The target was a HIT family protein from Thermoproteus.

Target sequence: MSPFRIVETPWRYKYIVSSVAARSNSCFFCEYIQDPGRDRENLVFFRGKYSIGLLNRYPYTWGHVMVAPYRHLRDLAELSPEELAGLIRETYMIKRAVASLTKCQDILMGVNVGRAAGAGVEAHVHIHIIPTCQTIDPNIEPDRLEELLKEYRDKLSRLWS

Starting minibinder sequence: DEDEEDEELSEDDEEELEEAKEELVSILEGMREEGGDVSNSDYVDVAVSFAFFVMDVFPNSPVAEKFLDALIDILEEFLR

Backbone model:
């Protein structure tokens, strides 16, 4: 069963609400934000004016990344309009880069919104960018997956330097 | 050039920008007019979805960049 709930709008943009528990009992977004020396290990590929971009370490599909504002907030509505517009701009830039590198134009985008399921484990709001063209073999060796994720992270990171 | 955010828009681009702004305002006003408790989260969800739609329709365009600037003003009218 999918851990995400898709919300469609009349103009065909889809939201995905995530309630899947992460592997941490603390906010890894905040931890990674404060630790730029370990960006490669933490799969961080983007540090913009408004947001941090990182790969999902446990993806179902190739190319799944997350974009989070720097402030630890539960809801996008807690951002100022300037912060929100900046987050949108940076998220869209990242979406285009992901589409180009994965050669996938079928991309789902989702926000973890509080209306899905109660007390989510991650209280740091973020946007998922999920290409749907290629699933990851569920039996992939964990070390091999990590190697591929770091190679992908490196490619994305070069686009911003 | 690095300090100026405002590029001149063609008349066609100005029309498209105004249409996008009017459409978002119309949608948000419609939500407010429907009654019930429309939260800031509801307004933001719609505005974000619409903004990504505009970015898709006008990729690498001054229209999209100017729309994101206008989004700030629009949201300030609806958010409490």

All structures and binding effects described here were predicted by computation, not measured in a laboratory.

The first variant combined p.Glu23Arg and p.Leu68Asn. Binder Glu23, in helix 1, had no steady partner, while Leu68, in helix 3, lay against target Ile88 and Arg89. The variant was predicted to engage the target far less tightly than the starting design, which remained the incumbent. Arg23 only grazed the target, Asn68 retained just Ile88, and the binder shifted. A polar amide probably suited this hydrophobic contact poorly.

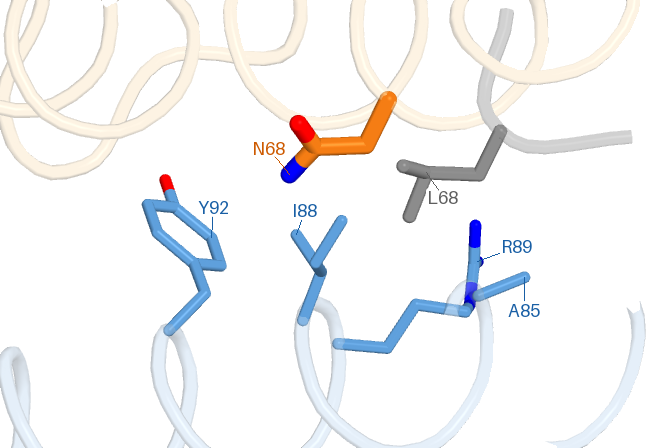
Binder p.Leu68Asn, old side chain gray and new orange, with target Ala85, Ile88, Arg89 and Tyr92 in blue. Dashes in these pictures mark polar contacts in a single prediction; the text counts only contacts that most of the models share.

Next came p.Asp45Tyr, p.Phe50Thr and p.Glu65Tyr. In binder helix 2, Asp45 brushed target Tyr15 and Phe50 met Trp11; in helix 3, Glu65 formed a salt bridge with target Arg89. Adding these substitutions was expected to weaken binding. Tyr45 reached target Asp75, Leu76 and Val111, but Thr50 lost Trp11, Tyr65 merely leaned on Arg89, and the pose moved. The losses apparently outweighed the gains.

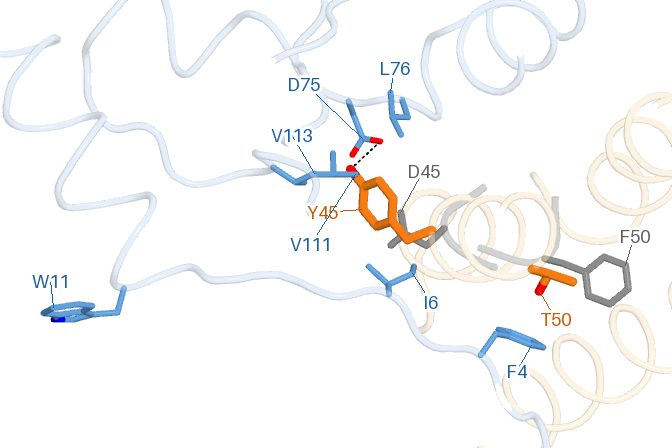
p.Asp45Tyr and p.Phe50Thr near target Trp11, Asp75, Leu76 and Val111.

The pair p.Ser41Asp and p.Phe52Tyr altered helix 2, where Ser41 hydrogen-bonded to target Asp75 and Phe52 nestled among target Tyr13, Ile88, Thr91, Tyr92 and Met109. It greatly weakened predicted binding. No reliable complex emerged, but charge repulsion from Asp75 and a hydroxyl in a largely nonpolar pocket were both plausible causes.

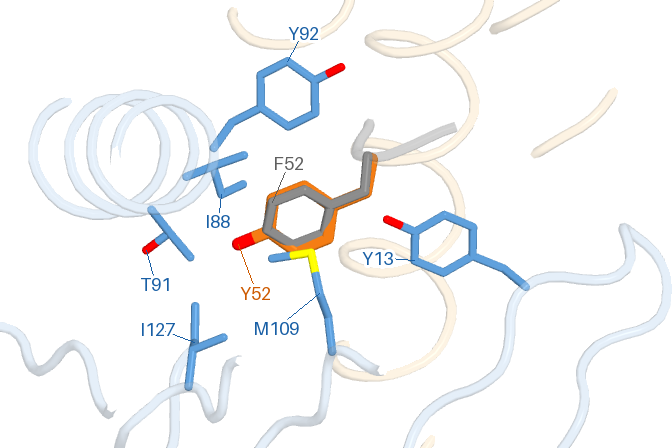
p.Phe52Tyr with target Tyr13, Ile88, Thr91, Tyr92 and Met109.

Another variant joined p.Phe52Tyr to p.Val46Phe, at a helix 2 position touching target Trp11. The computed annotation was strongly affinity-reducing. The binder shifted, Phe46 found no steady partner, and Tyr52 kept only target Thr91 and Met109. Either enlarged side chain could have unseated the helix.

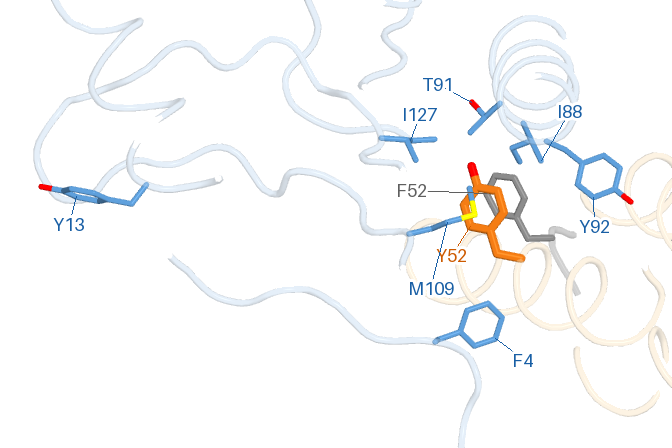
p.Phe52Tyr beside target Ile88, Thr91, Tyr92 and Met109.

Larger hydrophobic residues arrived with p.Val44Ile, p.Phe52Trp and p.Leu75Phe. Besides Phe52 in its pocket, these replaced binder Val44, against target Leu76, Ala77 and Leu84, and binder Leu75, against target Pro81. Modelling suggested poorer binding. Ile44 kept the same partners, and Phe75 moved to Leu84. Trp52 reached target Ile127 and hydrogen-bonded to the Ile88 backbone but lost Tyr13. The extra bulk may have disturbed neighboring packing.

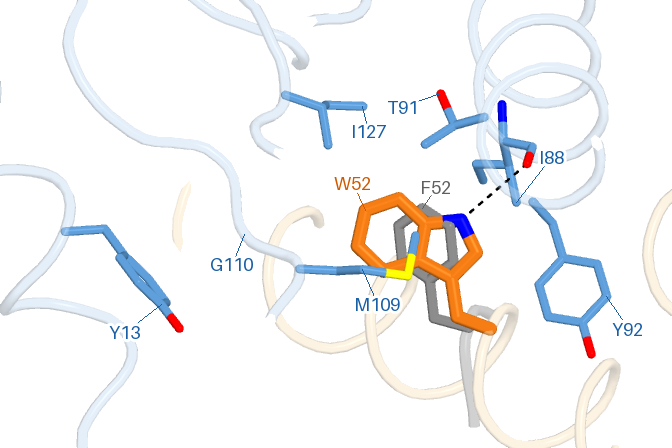
p.Phe52Trp among target Tyr13, Ile88, Tyr92, Met109 and Ile127.

The following variant carried p.Asp1Leu, p.Met55Tyr and p.Ile72Met. Binder Asp1 had no steady contact, Met55 in helix 2 held target Tyr92 through packing and a backbone hydrogen bond, and Ile72 in helix 3 covered target Pro81, Glu82 and Ala85. It was predicted to bind about as tightly as the incumbent, which stayed. Leu1 remained free, Tyr55 preserved both interactions, and Met72 touched Pro81 and Leu84, suggesting an even exchange of contacts.

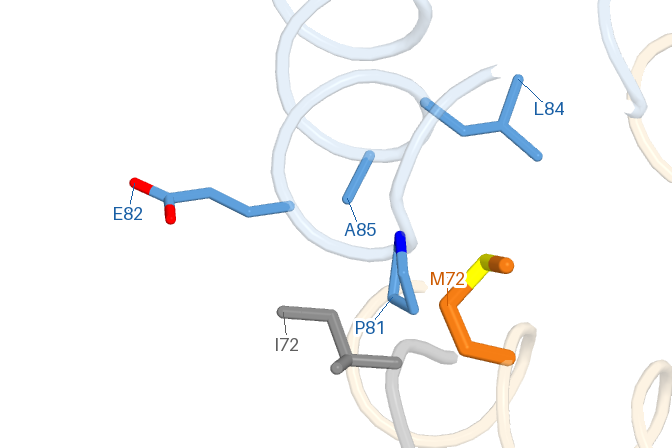
p.Ile72Met with target Pro81, Glu82, Leu84 and Ala85.

The substitutions p.Val48Ala, p.Ser49Ala and p.Asn60Asp followed. In helix 2, Val48 touched target Leu84, and Ser49 touched Trp11 and Tyr15; the binder's loop residue Asn60 hydrogen-bonded to target Arg96. Together they were expected to make binding weaker. Asp60 gained a salt bridge to Arg96, but Ala48 made only glancing contacts and Ala49 lost Tyr15. The new charge pair probably could not repay the reduced packing.

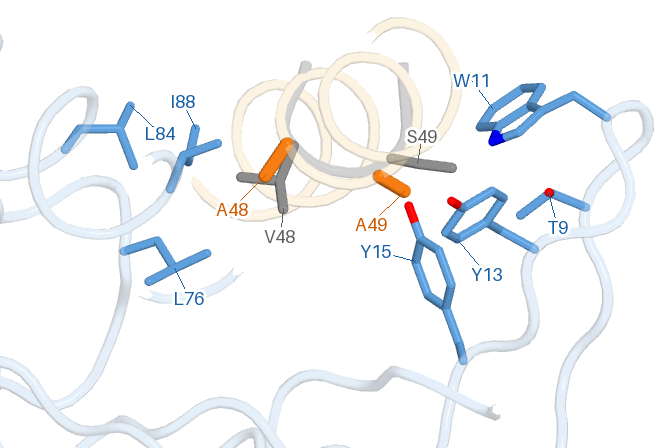
p.Ser49Ala and p.Val48Ala near target Trp11, Tyr15, Leu76, Leu84 and Ile88.

The set p.Phe50Leu, p.Phe52Tyr and p.Glu76Thr changed the binder's contacts with target Trp11, the Phe52 pocket and target Pro81, respectively. It sharply weakened modelled binding. Leu50 and Tyr52 kept their predecessors' partners, while Thr76 scarcely reached Pro81 and binder Ser41 lost its hydrogen bond. These changes hardly explained so large a drop, although every Tyr52 variant had fared similarly.

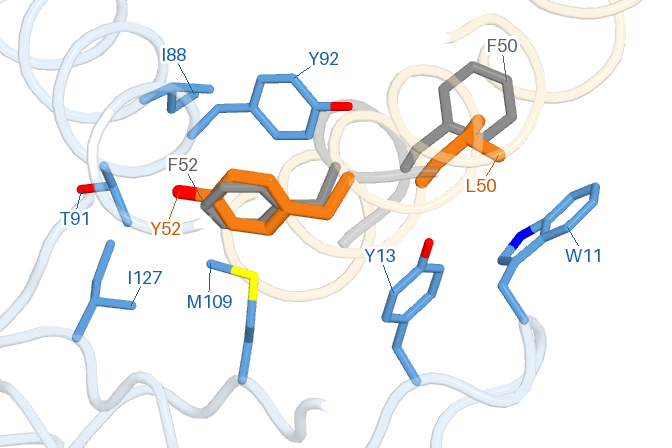
p.Phe52Tyr and p.Phe50Leu with target Trp11, Tyr13, Ile88, Tyr92 and Met109.

With p.Asp45Leu and p.Phe52Met, aliphatic side chains replaced the acid skimming target Tyr15 and the ring in the pocket. The predicted annotation was affinity-reducing. Leu45 found target Val111 and Val113, while Met52 retained the pocket contacts except Tyr13. A flexible chain may have filled that space less well than phenylalanine.

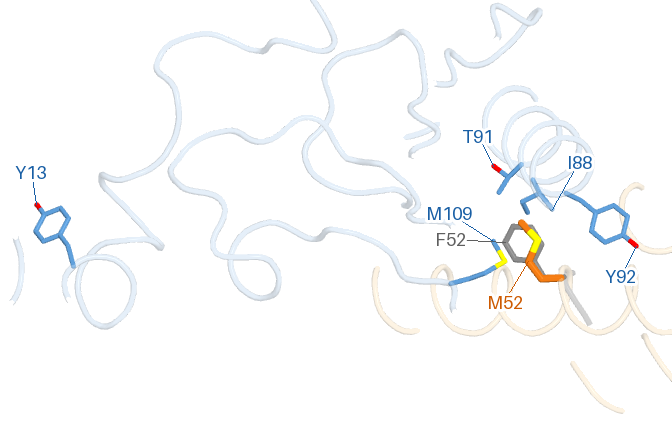
p.Phe52Met among target Tyr13, Ile88, Thr91, Tyr92 and Met109.

Then p.Asp45Leu was combined with p.Asp1Leu and p.Leu79Arg, both at binder ends lacking steady target contact. The calculations suggested better binding, and this variant became the incumbent, carrying all three substitutions forward. Leu45 settled against target Val111, Arg79 hydrogen-bonded to the backbone of target Ala77, and Leu1 stayed free. Leucine plausibly suited the nonpolar strand surface better than aspartate, though its contribution was not isolated.

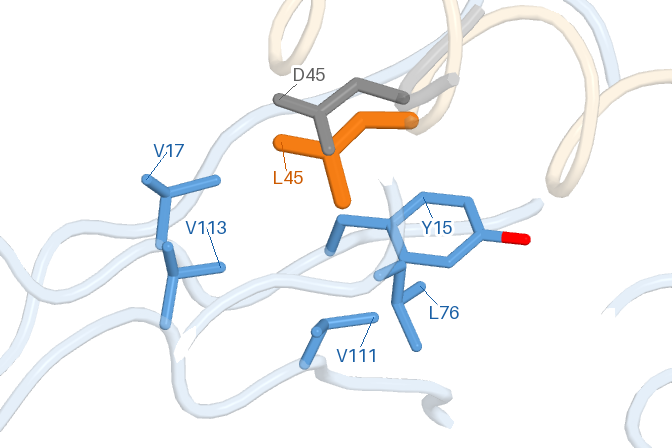
p.Asp45Leu near target Tyr15, Leu76, Val111 and Val113.

On this background came p.Ser41Val, p.Phe50Trp and p.Phe52Glu. Binder Ser41 still bonded to target Asp75, Phe50 touched Trp11, and Phe52 occupied its pocket, now also meeting target Tyr15. The variant was predicted to engage the target far less tightly than the incumbent. Its placement was uncertain, but burying a carboxylate would likely be costly, and valine could not supply serine's side-chain hydrogen bond.

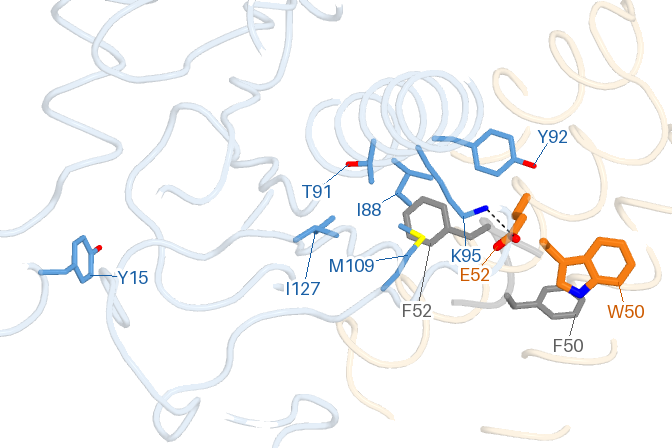
p.Phe52Glu and p.Phe50Trp, with target Ile88, Tyr92, Lys95 and Met109.

The pair p.Leu45Ala and p.Ala51Lys replaced helix 2 residues resting on target Val111 and Ile88, respectively. Adding it was expected to make binding much weaker. The model gave no dependable binding arrangement. Alanine presumably fell short of Val111, while lysine may have forced bulk and charge into a close hydrophobic contact.

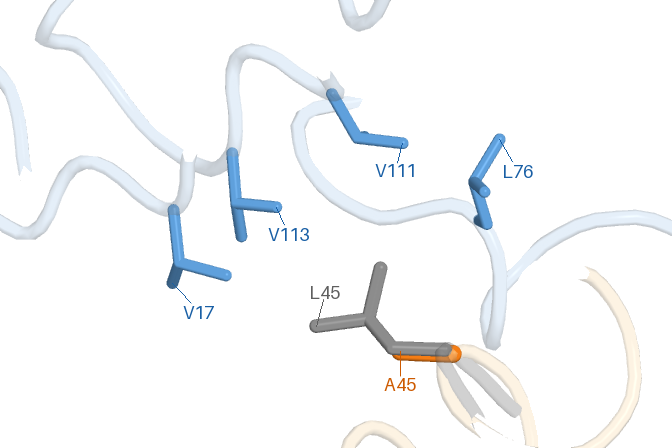
p.Leu45Ala, overlaid on the incumbent's pose, with target Val17, Leu76, Val111 and Val113.

Next were p.Val48Leu, p.Leu71Arg and p.Arg79Leu. Binder Val48 touched target Ile88 and shared a backbone hydrogen bond with Tyr15, Leu71 in helix 3 grazed Ile88, and Arg79 bonded to the Ala77 backbone. The combination greatly weakened predicted binding, leaving no trustworthy pose. Crowding or charge beside Ile88 could have been responsible, as could removal of the arginine's hydrogen bond.

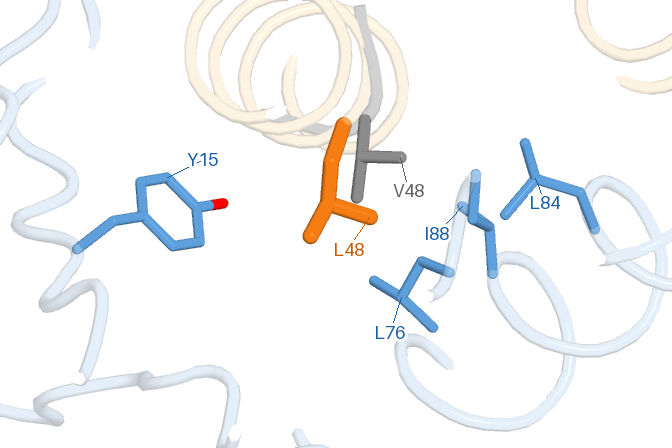
p.Val48Leu with target Tyr15, Leu76, Leu84 and Ile88.

A further variant paired p.Met55Tyr, at the contact with target Tyr92, and p.Leu68Ile, at the contact with target Ile88 and Arg89. The computed annotation was affinity-enhancing, and both substitutions entered the new incumbent. Tyr55 held Tyr92 and added Arg89, while Ile68 added target Ala85. Binder Asp69 also gained a salt bridge to Arg89. Closer packing around this target helix was a likely reason. Because Tyr55 had earlier appeared in a neutral variant, the benefit might have depended on Ile68 or on the altered background.

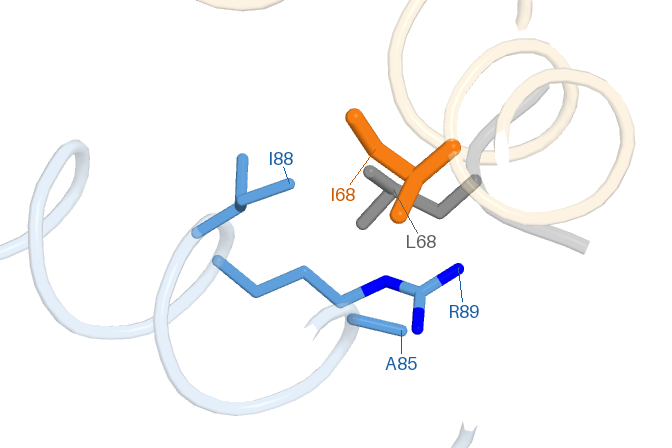
p.Leu68Ile with target Ala85, Ile88 and Arg89.

The substitutions p.Asp42Glu, p.Ser49Leu and p.Glu76Met altered binder positions that had no steady target contact in this incumbent. Modelling suggested poorer binding. Glu42 stayed free, Leu49 met target Tyr15, and Met76 brushed target Pro81. These contacts did not explain the decline.

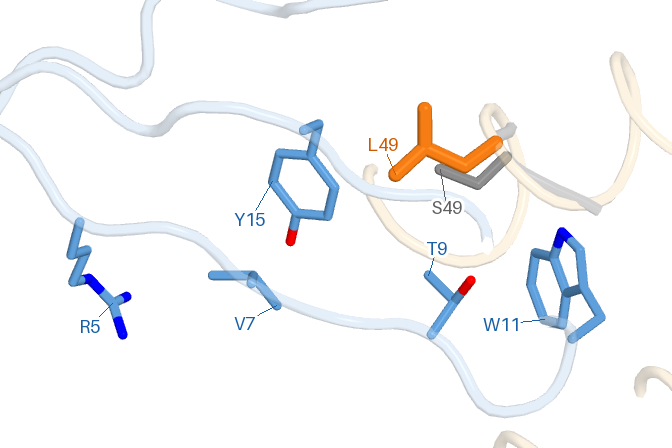
p.Ser49Leu near target Val7, Thr9, Trp11 and Tyr15.

The best design overall therefore carried p.Asp1Leu, p.Asp45Leu, p.Met55Tyr, p.Leu68Ile and p.Leu79Arg. It was predicted to bind better than the starting design, with a confidently modelled interface.

Final sequence: LEDEEDEELSEDDEEELEEAKEELVSILEGMREEGGDVSNSDYVLVAVSFAFFVYDVFPNSPVAEKFIDALIDILEEFRR

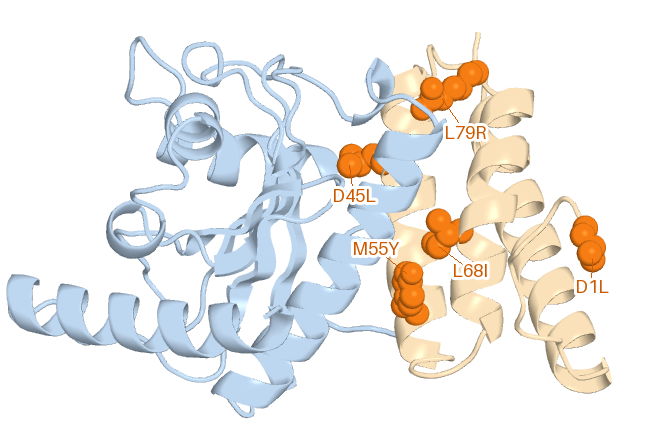
The final complex, target pale blue and binder pale orange, with side chains differing from the start as orange spheres.

The predictions favored a hydrophobic face on binder helices 2 and 3, fitted chiefly to the target helix running from Pro81 to Arg96. At its center, binder Phe52 sat among target Ile88, Thr91, Tyr92 and Met109. Every variant replacing it fared worse, though always with other substitutions present. Around it, the models favored aliphatic binder residues: Val44 against target Leu76, Ala77 and Leu84; Leu45 against Val111; Val48, Ile68 and Leu71 against Ile88; and Ile72 against Pro81, Leu84 and Ala85. Binder Tyr55 offered a broad ring to target Arg89 and Tyr92.

At the rim, the favored design matched polar groups: binder Ser41 with target Asp75, Asp56 with Tyr92 and Lys95, Asn60 with Arg96, and Glu65 and Asp69 with Arg89. Contacts with target Trp11, prominent at the start, were not a steady part of the final interface. With the caution that substitutions were tested in groups, the predictions argued against polar or charged side chains near target Ile88, against resizing binder Val48 or Phe52, and against an acid facing target Asp75.